The target is Major surface protein 3 from Burkholderiaceae.

Target sequence, possibly a single domain: MSQQPTPDEGRQSQLEQMEAAVGHLQDSVRSQSIAAGAAKGLAFSLVETLGALIGDPDLPEHARSGYEALRDKVNELMAAPERP

Starting nanobody binder, numbered sequentially rather than by an antibody scheme: EVQLVESGGRLVRTGGSLRLSCAASGSISGIYSMGWFRQAPGKEREVVALIHLASGRTWHADFVKGRFTISRDNAKNTVYLQMNSLKPEDTAVYYCAAFDLKPFSDYWGQGTQVTVSS

Backbone model:
Amino acid sequence: MSQQPTPDEGRQSQLEQMEAAVGHLQDSVRSQSIAAGAAKGLAFSLVETLGALIGDPDLPEHARSGYEALRDKVNELMAAPERP
Amino acid sequence: EVQLVESGGRLVRTGGSLRLSCAASGSISGIYSMGWFRQAPGKEREVVALIHLASGRTWHADFVKGRFTISRDNAKNTVYLQMNSLKPEDTAVYYCAAFDLKPFSDYWGQGTQVTVSS
Repeated sequence: MSQQPTPDEGRQSQLEQMEAAVGHLQDSVRSQSIAAGAAKGLAFSLVETLGALIGDPDLPEHARSGYEALRDKVNELMAAPERP
Repeated sequence: EVQLVESGGRLVRTGGSLRLSCAASGSISGIYSMGWFRQAPGKEREVVALIHLASGRTWHADFVKGRFTISRDNAKNTVYLQMNSLKPEDTAVYYCAAFDLKPFSDYWGQGTQVTVSS
């Protein structure tokens, strides 16, 4: 069923997955469609996973910059005041 | 499709200890983190502790710092919450949660009641 992608193909797919997840979190928080606790759990998952990906010494420059930007976005999103 | 079953909640005295367990089953290979939350009557559900499964890094809320510890048993897909120095304010239903990023999902157990008496 699933097949092992090439390293570059795997990294591109991983970056796209992280972009989608961060986008979904952002949309959910801004529309207030997610409970604050669930948002914290998902944000924690994203921040820690992105940190591990950034630590890969073979990481291409654009992927590193992409993951760092995504981590910054999650941290900024979770620092904003919760709306009532 | 992830199922979470909490256990271990019961009545304990102030100052006592209790360990909660959460067994995960189903499509668990995609879970990135798990955690413990609690909800007292008339209050919002609040995060107690989180663990990132790949790294083992943990986070604990300030109101439980030094008293509660989240941990994981890699062999059993089970997460624990060790609760020490319990206070009446810790009385709540405790929920286990798991978080997946593909698909973007949060999963919740049914909860286990912890009651701390004076």

Every structure, gain, loss and neutral result here is computed rather than measured.

## Step 1

With the starting nanobody as the parent, what do p.Tyr32Asn in CDR1 and p.Leu101Ile in CDR3 do?

Prediction: Together they are predicted to improve binding. Tyr32 lay against target Thr49, whereas Asn32 hydrogen-bonds to it and Ser45, pairing an amide with two hydroxyls. Ile101 keeps target Leu46 and trades Ser45 for Thr49. Either mutation could be responsible, and both enter the new parent.

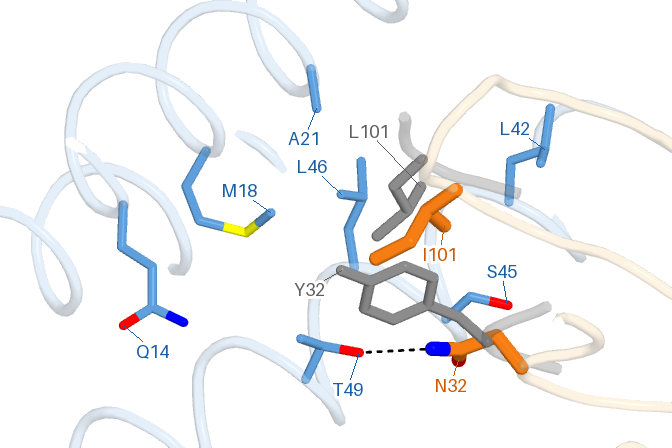
Binder p.Tyr32Asn and p.Leu101Ile (old side chains gray, new orange) near target Ser45, Leu46 and Thr49 (blue). Each close-up shows one of several predicted models, with close polar atoms joined by dashes; the discussion ignores those that don't recur across predictions.

## Step 2

What follows from p.Leu50Val in CDR2 with p.Phe99Tyr in CDR3?

Prediction: Modelled binding is severely impaired, so the parent stays. Val50 still touches target Phe44. Tyr99 keeps target Gly41 and Leu42 but loses Ala38. Its hydroxyl may suit this nonpolar patch poorly, though the shorter valine could also contribute.

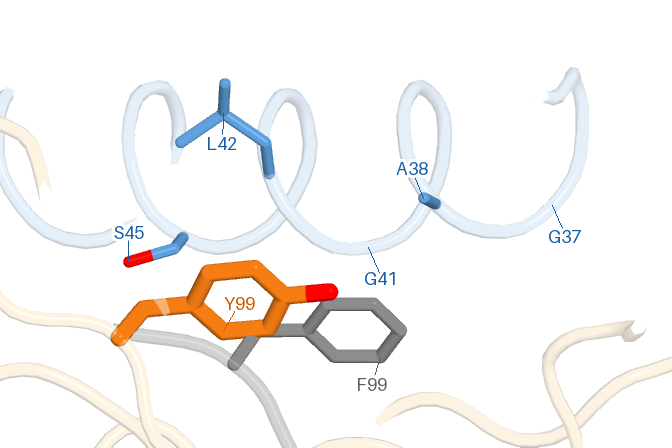
Binder p.Phe99Tyr near target Ala38, Gly41 and Leu42.

## Step 3

How does p.Ser33Thr in CDR1 fare?

Prediction: It is predicted to impair binding and is dropped. Like serine, threonine touches target Phe44 and hydrogen-bonds to Ser45, but neighboring binder Asn32 loses its hold on Ser45. The extra methyl group may crowd the site.

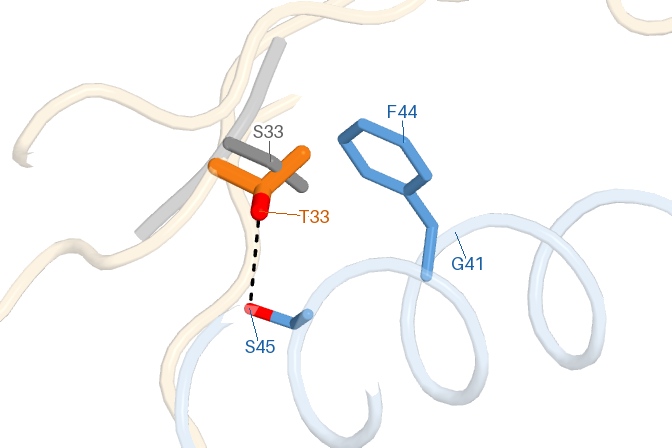
Binder p.Ser33Thr beside target Phe44 and Ser45.

## Step 4

What does p.Lys102Gly in CDR3 do?

Prediction: Binding is predicted to improve, and Gly102 joins the parent. Lysine's hydrogen bond to target Gln17 disappears, as do binder Asn32's hydrogen bonds. Meanwhile, binder Ile101 reaches target Met18, and binder Phe104 trades target Leu46 for Ile34. Flexible glycine may let these hydrophobic neighbors settle better.

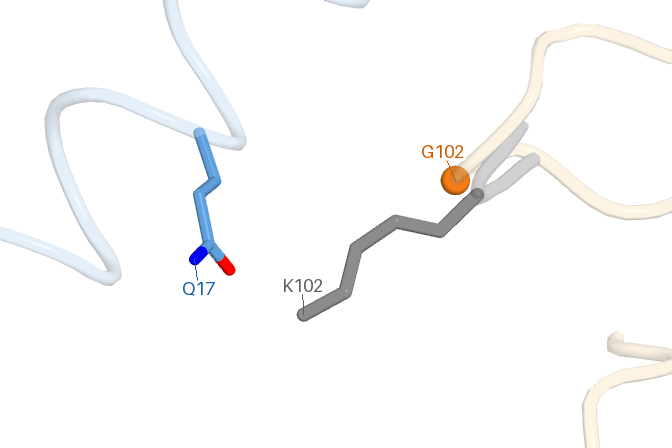
Binder p.Lys102Gly with target Gln17.

## Step 5

What about p.Ile51Glu in CDR2 with p.Pro103Ser in CDR3?

Prediction: The pair is predicted to improve binding and is carried forward. Before and after, residue 51 only grazes target Phe44 and residue 103 makes no lasting contact. Binder framework Trp108 now meets target Gly37, but the contacts leave the gain largely unexplained.

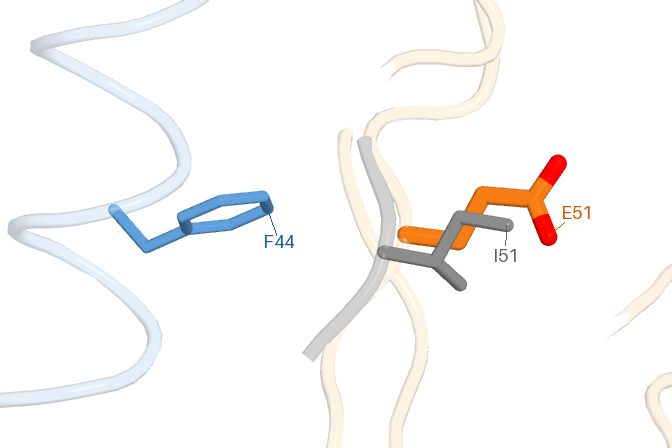
Binder p.Ile51Glu near target Phe44.

## Step 6

How do p.Phe99Met and p.Phe104Ile in CDR3 compare with the parent?

Prediction: They are expected to impair binding greatly, and neither is kept. Met99 loses target Leu42. Phe104 spanned target His24, Leu25, Ser28, Ile34 and Leu42, while isoleucine reaches only His24. Broad aromatic rings probably cover this largely hydrophobic surface better.

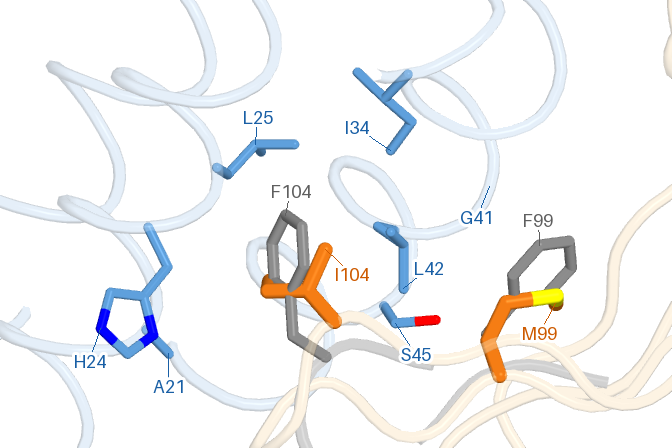
Binder p.Phe99Met and p.Phe104Ile near target His24, Leu25 and Leu42.

## Step 7

What is the effect of p.His52Asn in CDR2?

Prediction: Computed binding is impaired, so histidine stays. Asparagine preserves contact with target Phe44 and Glu48 but loses the hydrogen bond to Thr49, perhaps because it is too short.

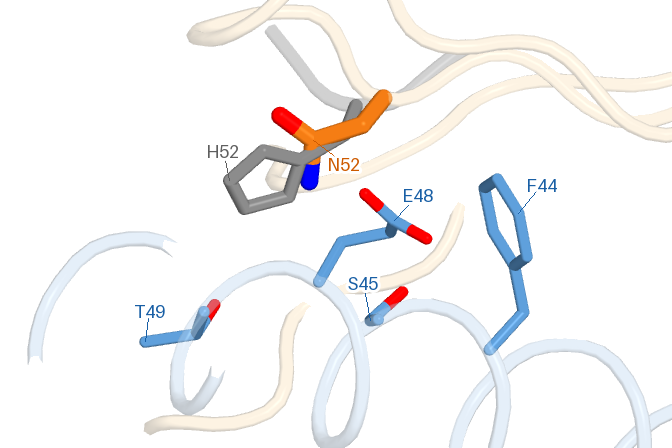
Binder p.His52Asn beside target Phe44, Glu48 and Thr49.

## Step 8

What happens with p.Phe99Thr and p.Ile101Met?

Prediction: A large impairment of binding is predicted, and the parent stands. Thr99 trades target Gly41 for Ser45, and Met101 loses target Met18. Binder Phe104 also leaves target Leu25, Ile34 and Leu42 for Ala20 and Ala21, suggesting that these CDR3 side chains pack as a unit.

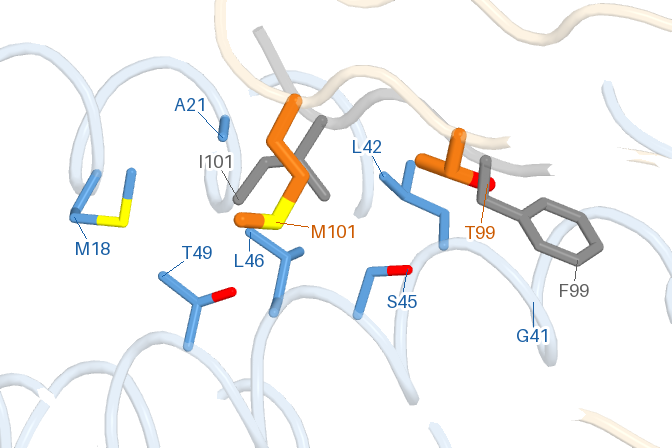
Binder p.Phe99Thr and p.Ile101Met near target Met18, Gly41 and Ser45.

## Step 9

How does p.His52Phe fare alongside p.Phe104Ser?

Prediction: The combination is predicted to impair binding and is discarded. Phe52 gains target Ser45 but cannot hydrogen-bond to Thr49, and small, polar Ser104 retains only target His24. The whole nanobody also shifts, further obscuring each mutation's share.

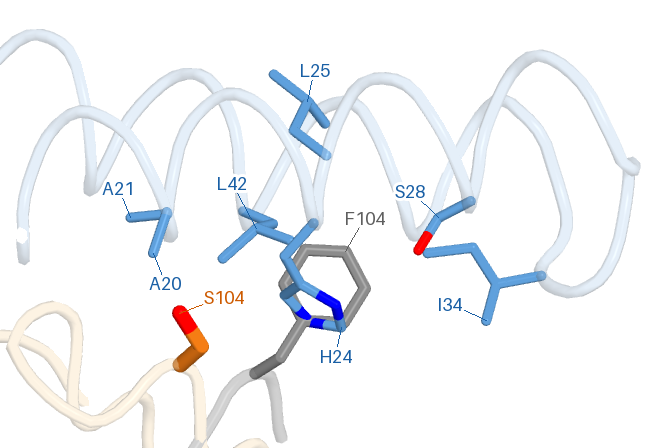
Binder p.Phe104Ser near target His24, Leu25 and Ile34.

## Step 10

What if p.His52Phe accompanies p.Ile101Leu?

Prediction: Binding is expected to be impaired, leaving the parent unchanged. Phe52 gains target Ser45 but loses Phe44 and the Thr49 hydrogen bond. Leu101 gives up target Met18 and Thr49 for Leu42, so side-chain branching may matter too.

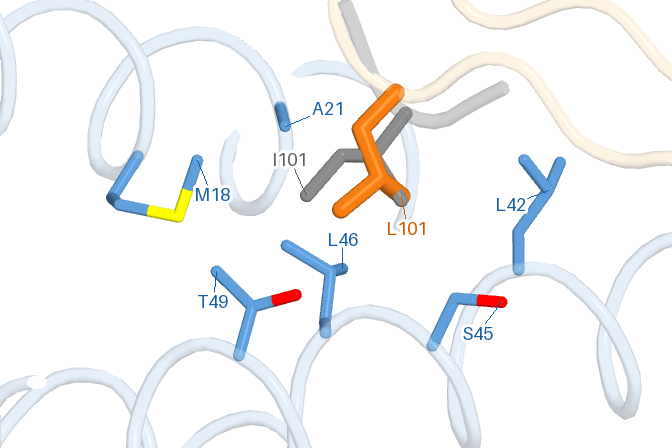
Binder p.Ile101Leu with target Met18, Leu42 and Thr49.

## Step 11

What do p.Arg57Asn in CDR2 and p.Phe104Glu do?

Prediction: They are predicted to impair binding and are set aside. Arg57's salt bridge to target Glu48 becomes a hydrogen bond, and Glu104 touches only target His24. Losing a charge pair and bringing charge near hydrophobic residues could both be costly.

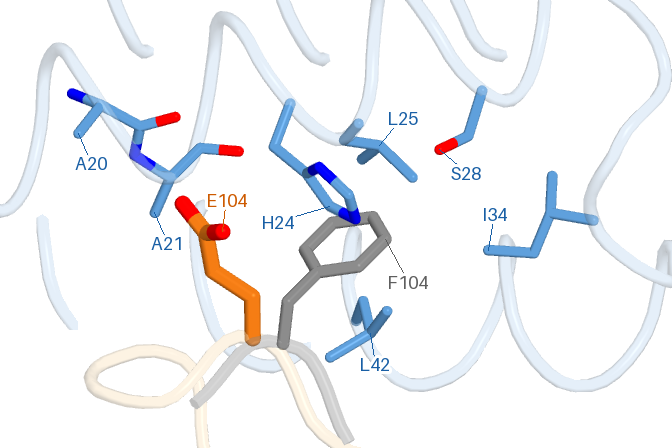
Binder p.Phe104Glu near target His24, Leu25 and Leu42.

## Step 12

What does p.Phe104Gln do alone?

Prediction: It impairs modelled binding, so phenylalanine remains. Glutamine keeps target His24 and Leu42 and hydrogen-bonds to Ser28 and the Leu25 backbone. These bonds apparently cannot replace the ring's packing against target Leu25, Ser28 and Ile34.

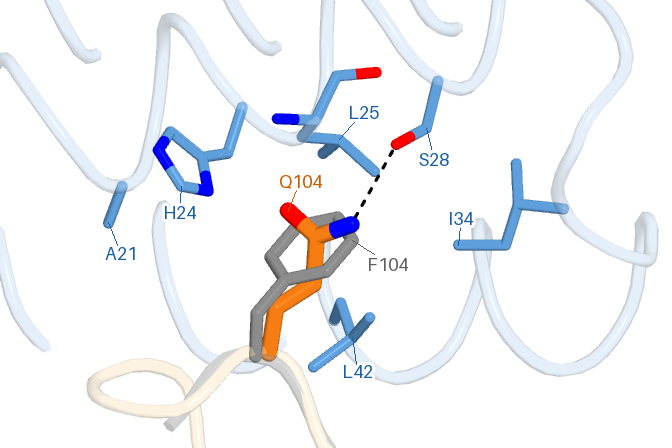
Binder p.Phe104Gln beside target Leu25, Ser28 and Ile34.

## Step 13

How does the parent respond to p.Asn32Asp with p.Ser33Val?

Prediction: Binding is predicted to be sharply impaired, and both are dropped. Residue 32 remains peripheral but gains a charge. Val33 touches target Phe44 and Ser45 without serine's hydrogen bond. Its branched bulk may fit poorly, although that effect is not isolated.

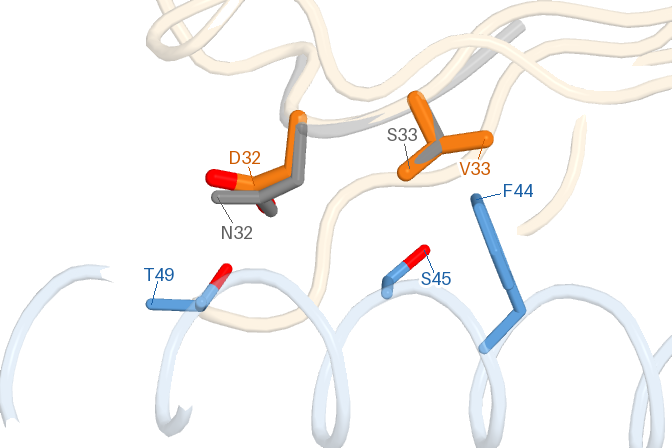
Binder p.Asn32Asp and p.Ser33Val near target Phe44 and Ser45.

## Step 14

What results from p.His52Ala with p.Ile101Leu?

Prediction: Impaired binding is predicted, so neither is adopted. Ala52 still touches target Phe44 and Glu48, and Leu101 again swaps target Met18 and Thr49 for Leu42. With histidine's hydrogen bond gone, both positions release Thr49, a plausible cause.

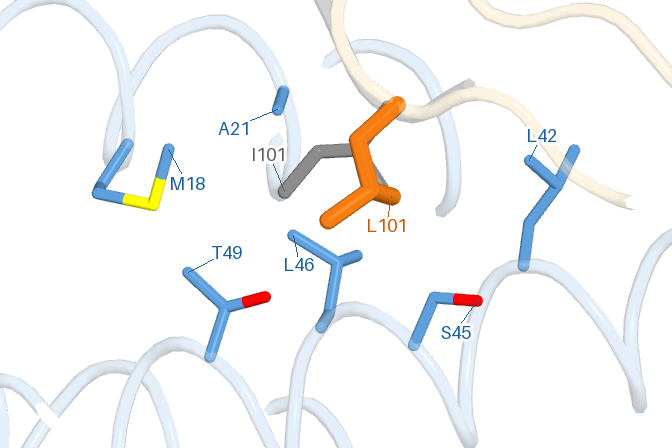
Binder p.Ile101Leu near target Met18, Leu42 and Thr49.

## Step 15

What is the effect of p.Ser33Gly?

Prediction: Modelled binding is essentially unchanged, and the parent keeps serine. Glycine loses the contact with target Phe44 and the hydrogen bond to Ser45. Since threonine kept both yet fared worse, smallness seems to matter more than either interaction.

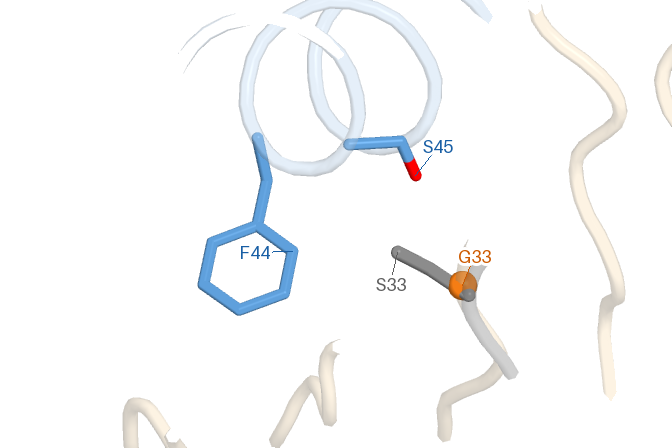
Binder p.Ser33Gly beside target Phe44 and Ser45.

## Step 16

How do p.Ser105Tyr and p.Asp106Lys in CDR3 fare?

Prediction: They are predicted to impair binding heavily and are rejected. Residue 105 only brushes target Leu42 in either form. Lys106 leaves target Ala38 for Leu42, and binder Trp108 loses target Gly37. Charge reversal or added bulk may disturb the loop's base.

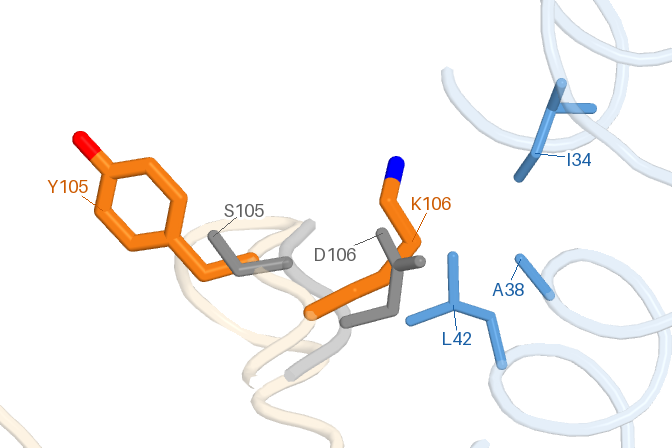
Binder p.Ser105Tyr and p.Asp106Lys near target Ala38 and Leu42.

## Step 17

What if p.Ser33Val is paired with p.Ile101Leu?

Prediction: Computed binding is greatly impaired, and the parent stays. Val33 loses the hydrogen bond to target Ser45, while Leu101 loses target Met18 and Thr49. Both pairs containing Val33 suffer large losses, which is consistent with crowding there.

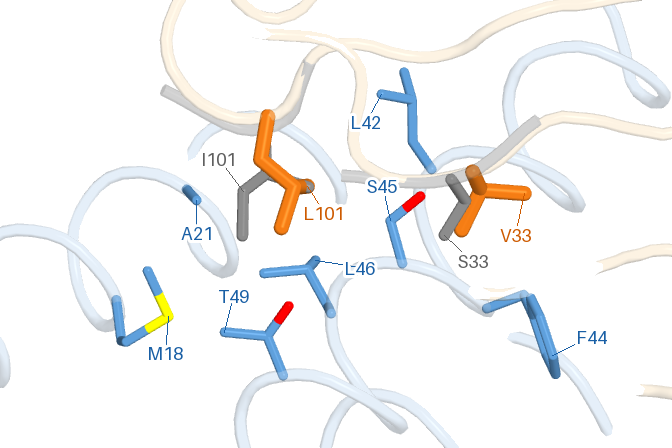
Binder p.Ser33Val and p.Ile101Leu near target Met18, Ser45 and Thr49.

## Step 18

What follows from p.Ser33Met with p.Glu51Ile?

Prediction: The pair is expected to impair binding severely and is not kept. Met33 extends to target Glu48 but loses the Ser45 hydrogen bond, and Ile51 makes no persistent contact. Methionine may be too large, though undoing part of step 5 could also matter.

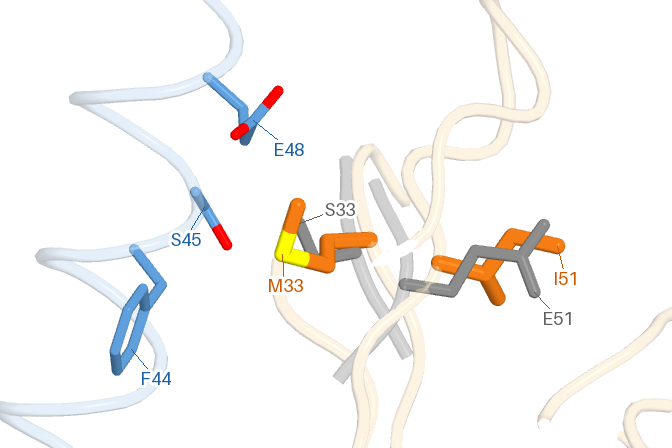
Binder p.Ser33Met and p.Glu51Ile near target Phe44, Ser45 and Glu48.

## Step 19

What does p.Ile101Trp do?

Prediction: Binding is predicted to stay about the same, so isoleucine remains. Tryptophan keeps target Met18, Ser45, Leu46 and Thr49, adding Ala21 and a hydrogen bond to Thr49. The site seems to accommodate the larger ring without rewarding it.

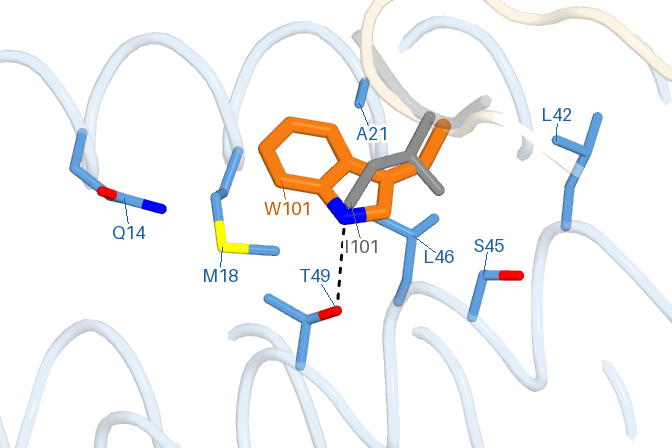
Binder p.Ile101Trp with target Met18, Ala21 and Thr49.

## What the predictions favor

The best design carries p.Tyr32Asn, p.Ile51Glu, p.Leu101Ile, p.Lys102Gly and p.Pro103Ser, and is predicted to bind far better than the start.

Its sequence: EVQLVESGGRLVRTGGSLRLSCAASGSISGINSMGWFRQAPGKEREVVALEHLASGRTWHADFVKGRFTISRDNAKNTVYLQMNSLKPEDTAVYYCAAFDIGSFSDYWGQGTQVTVSS

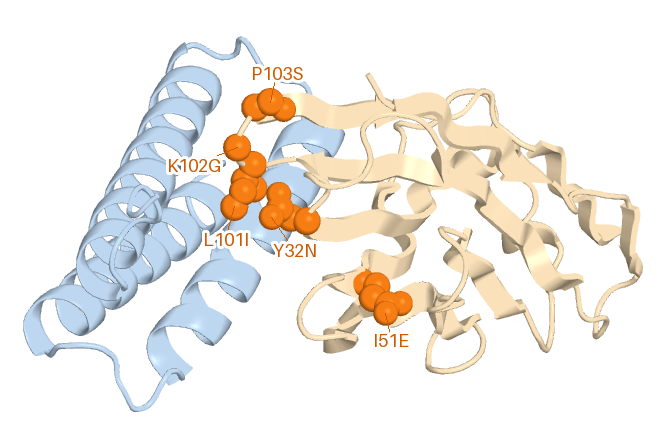
The final complex, with the target pale blue, the binder pale orange and the mutated side chains as orange spheres.

The predictions favor a hydrophobic CDR3 against the target's helices. Binder Phe99 covers target Gly41 and Leu42, while binder Phe104 spans the patch around target Leu25 and Ile34. Binder position 101 suits isoleucine or tryptophan, both reaching target Met18 and Thr49, and glycine is preferred to lysine at 102.

Among polar contacts, the favored design pairs binder His52 with target Thr49 and binder Arg57 with target Glu48, although Arg57 is never changed alone. Binder position 33 does best with small serine or glycine.

In the binder, the predictions argue against enlarging residue 33 or replacing His52 or Phe104. On the less certain evidence of paired mutations, they also disfavor replacing Phe99 and combining Tyr105 with Lys106. Extra hydrogen bonds do not reliably improve predicted binding, especially when they cost hydrophobic packing.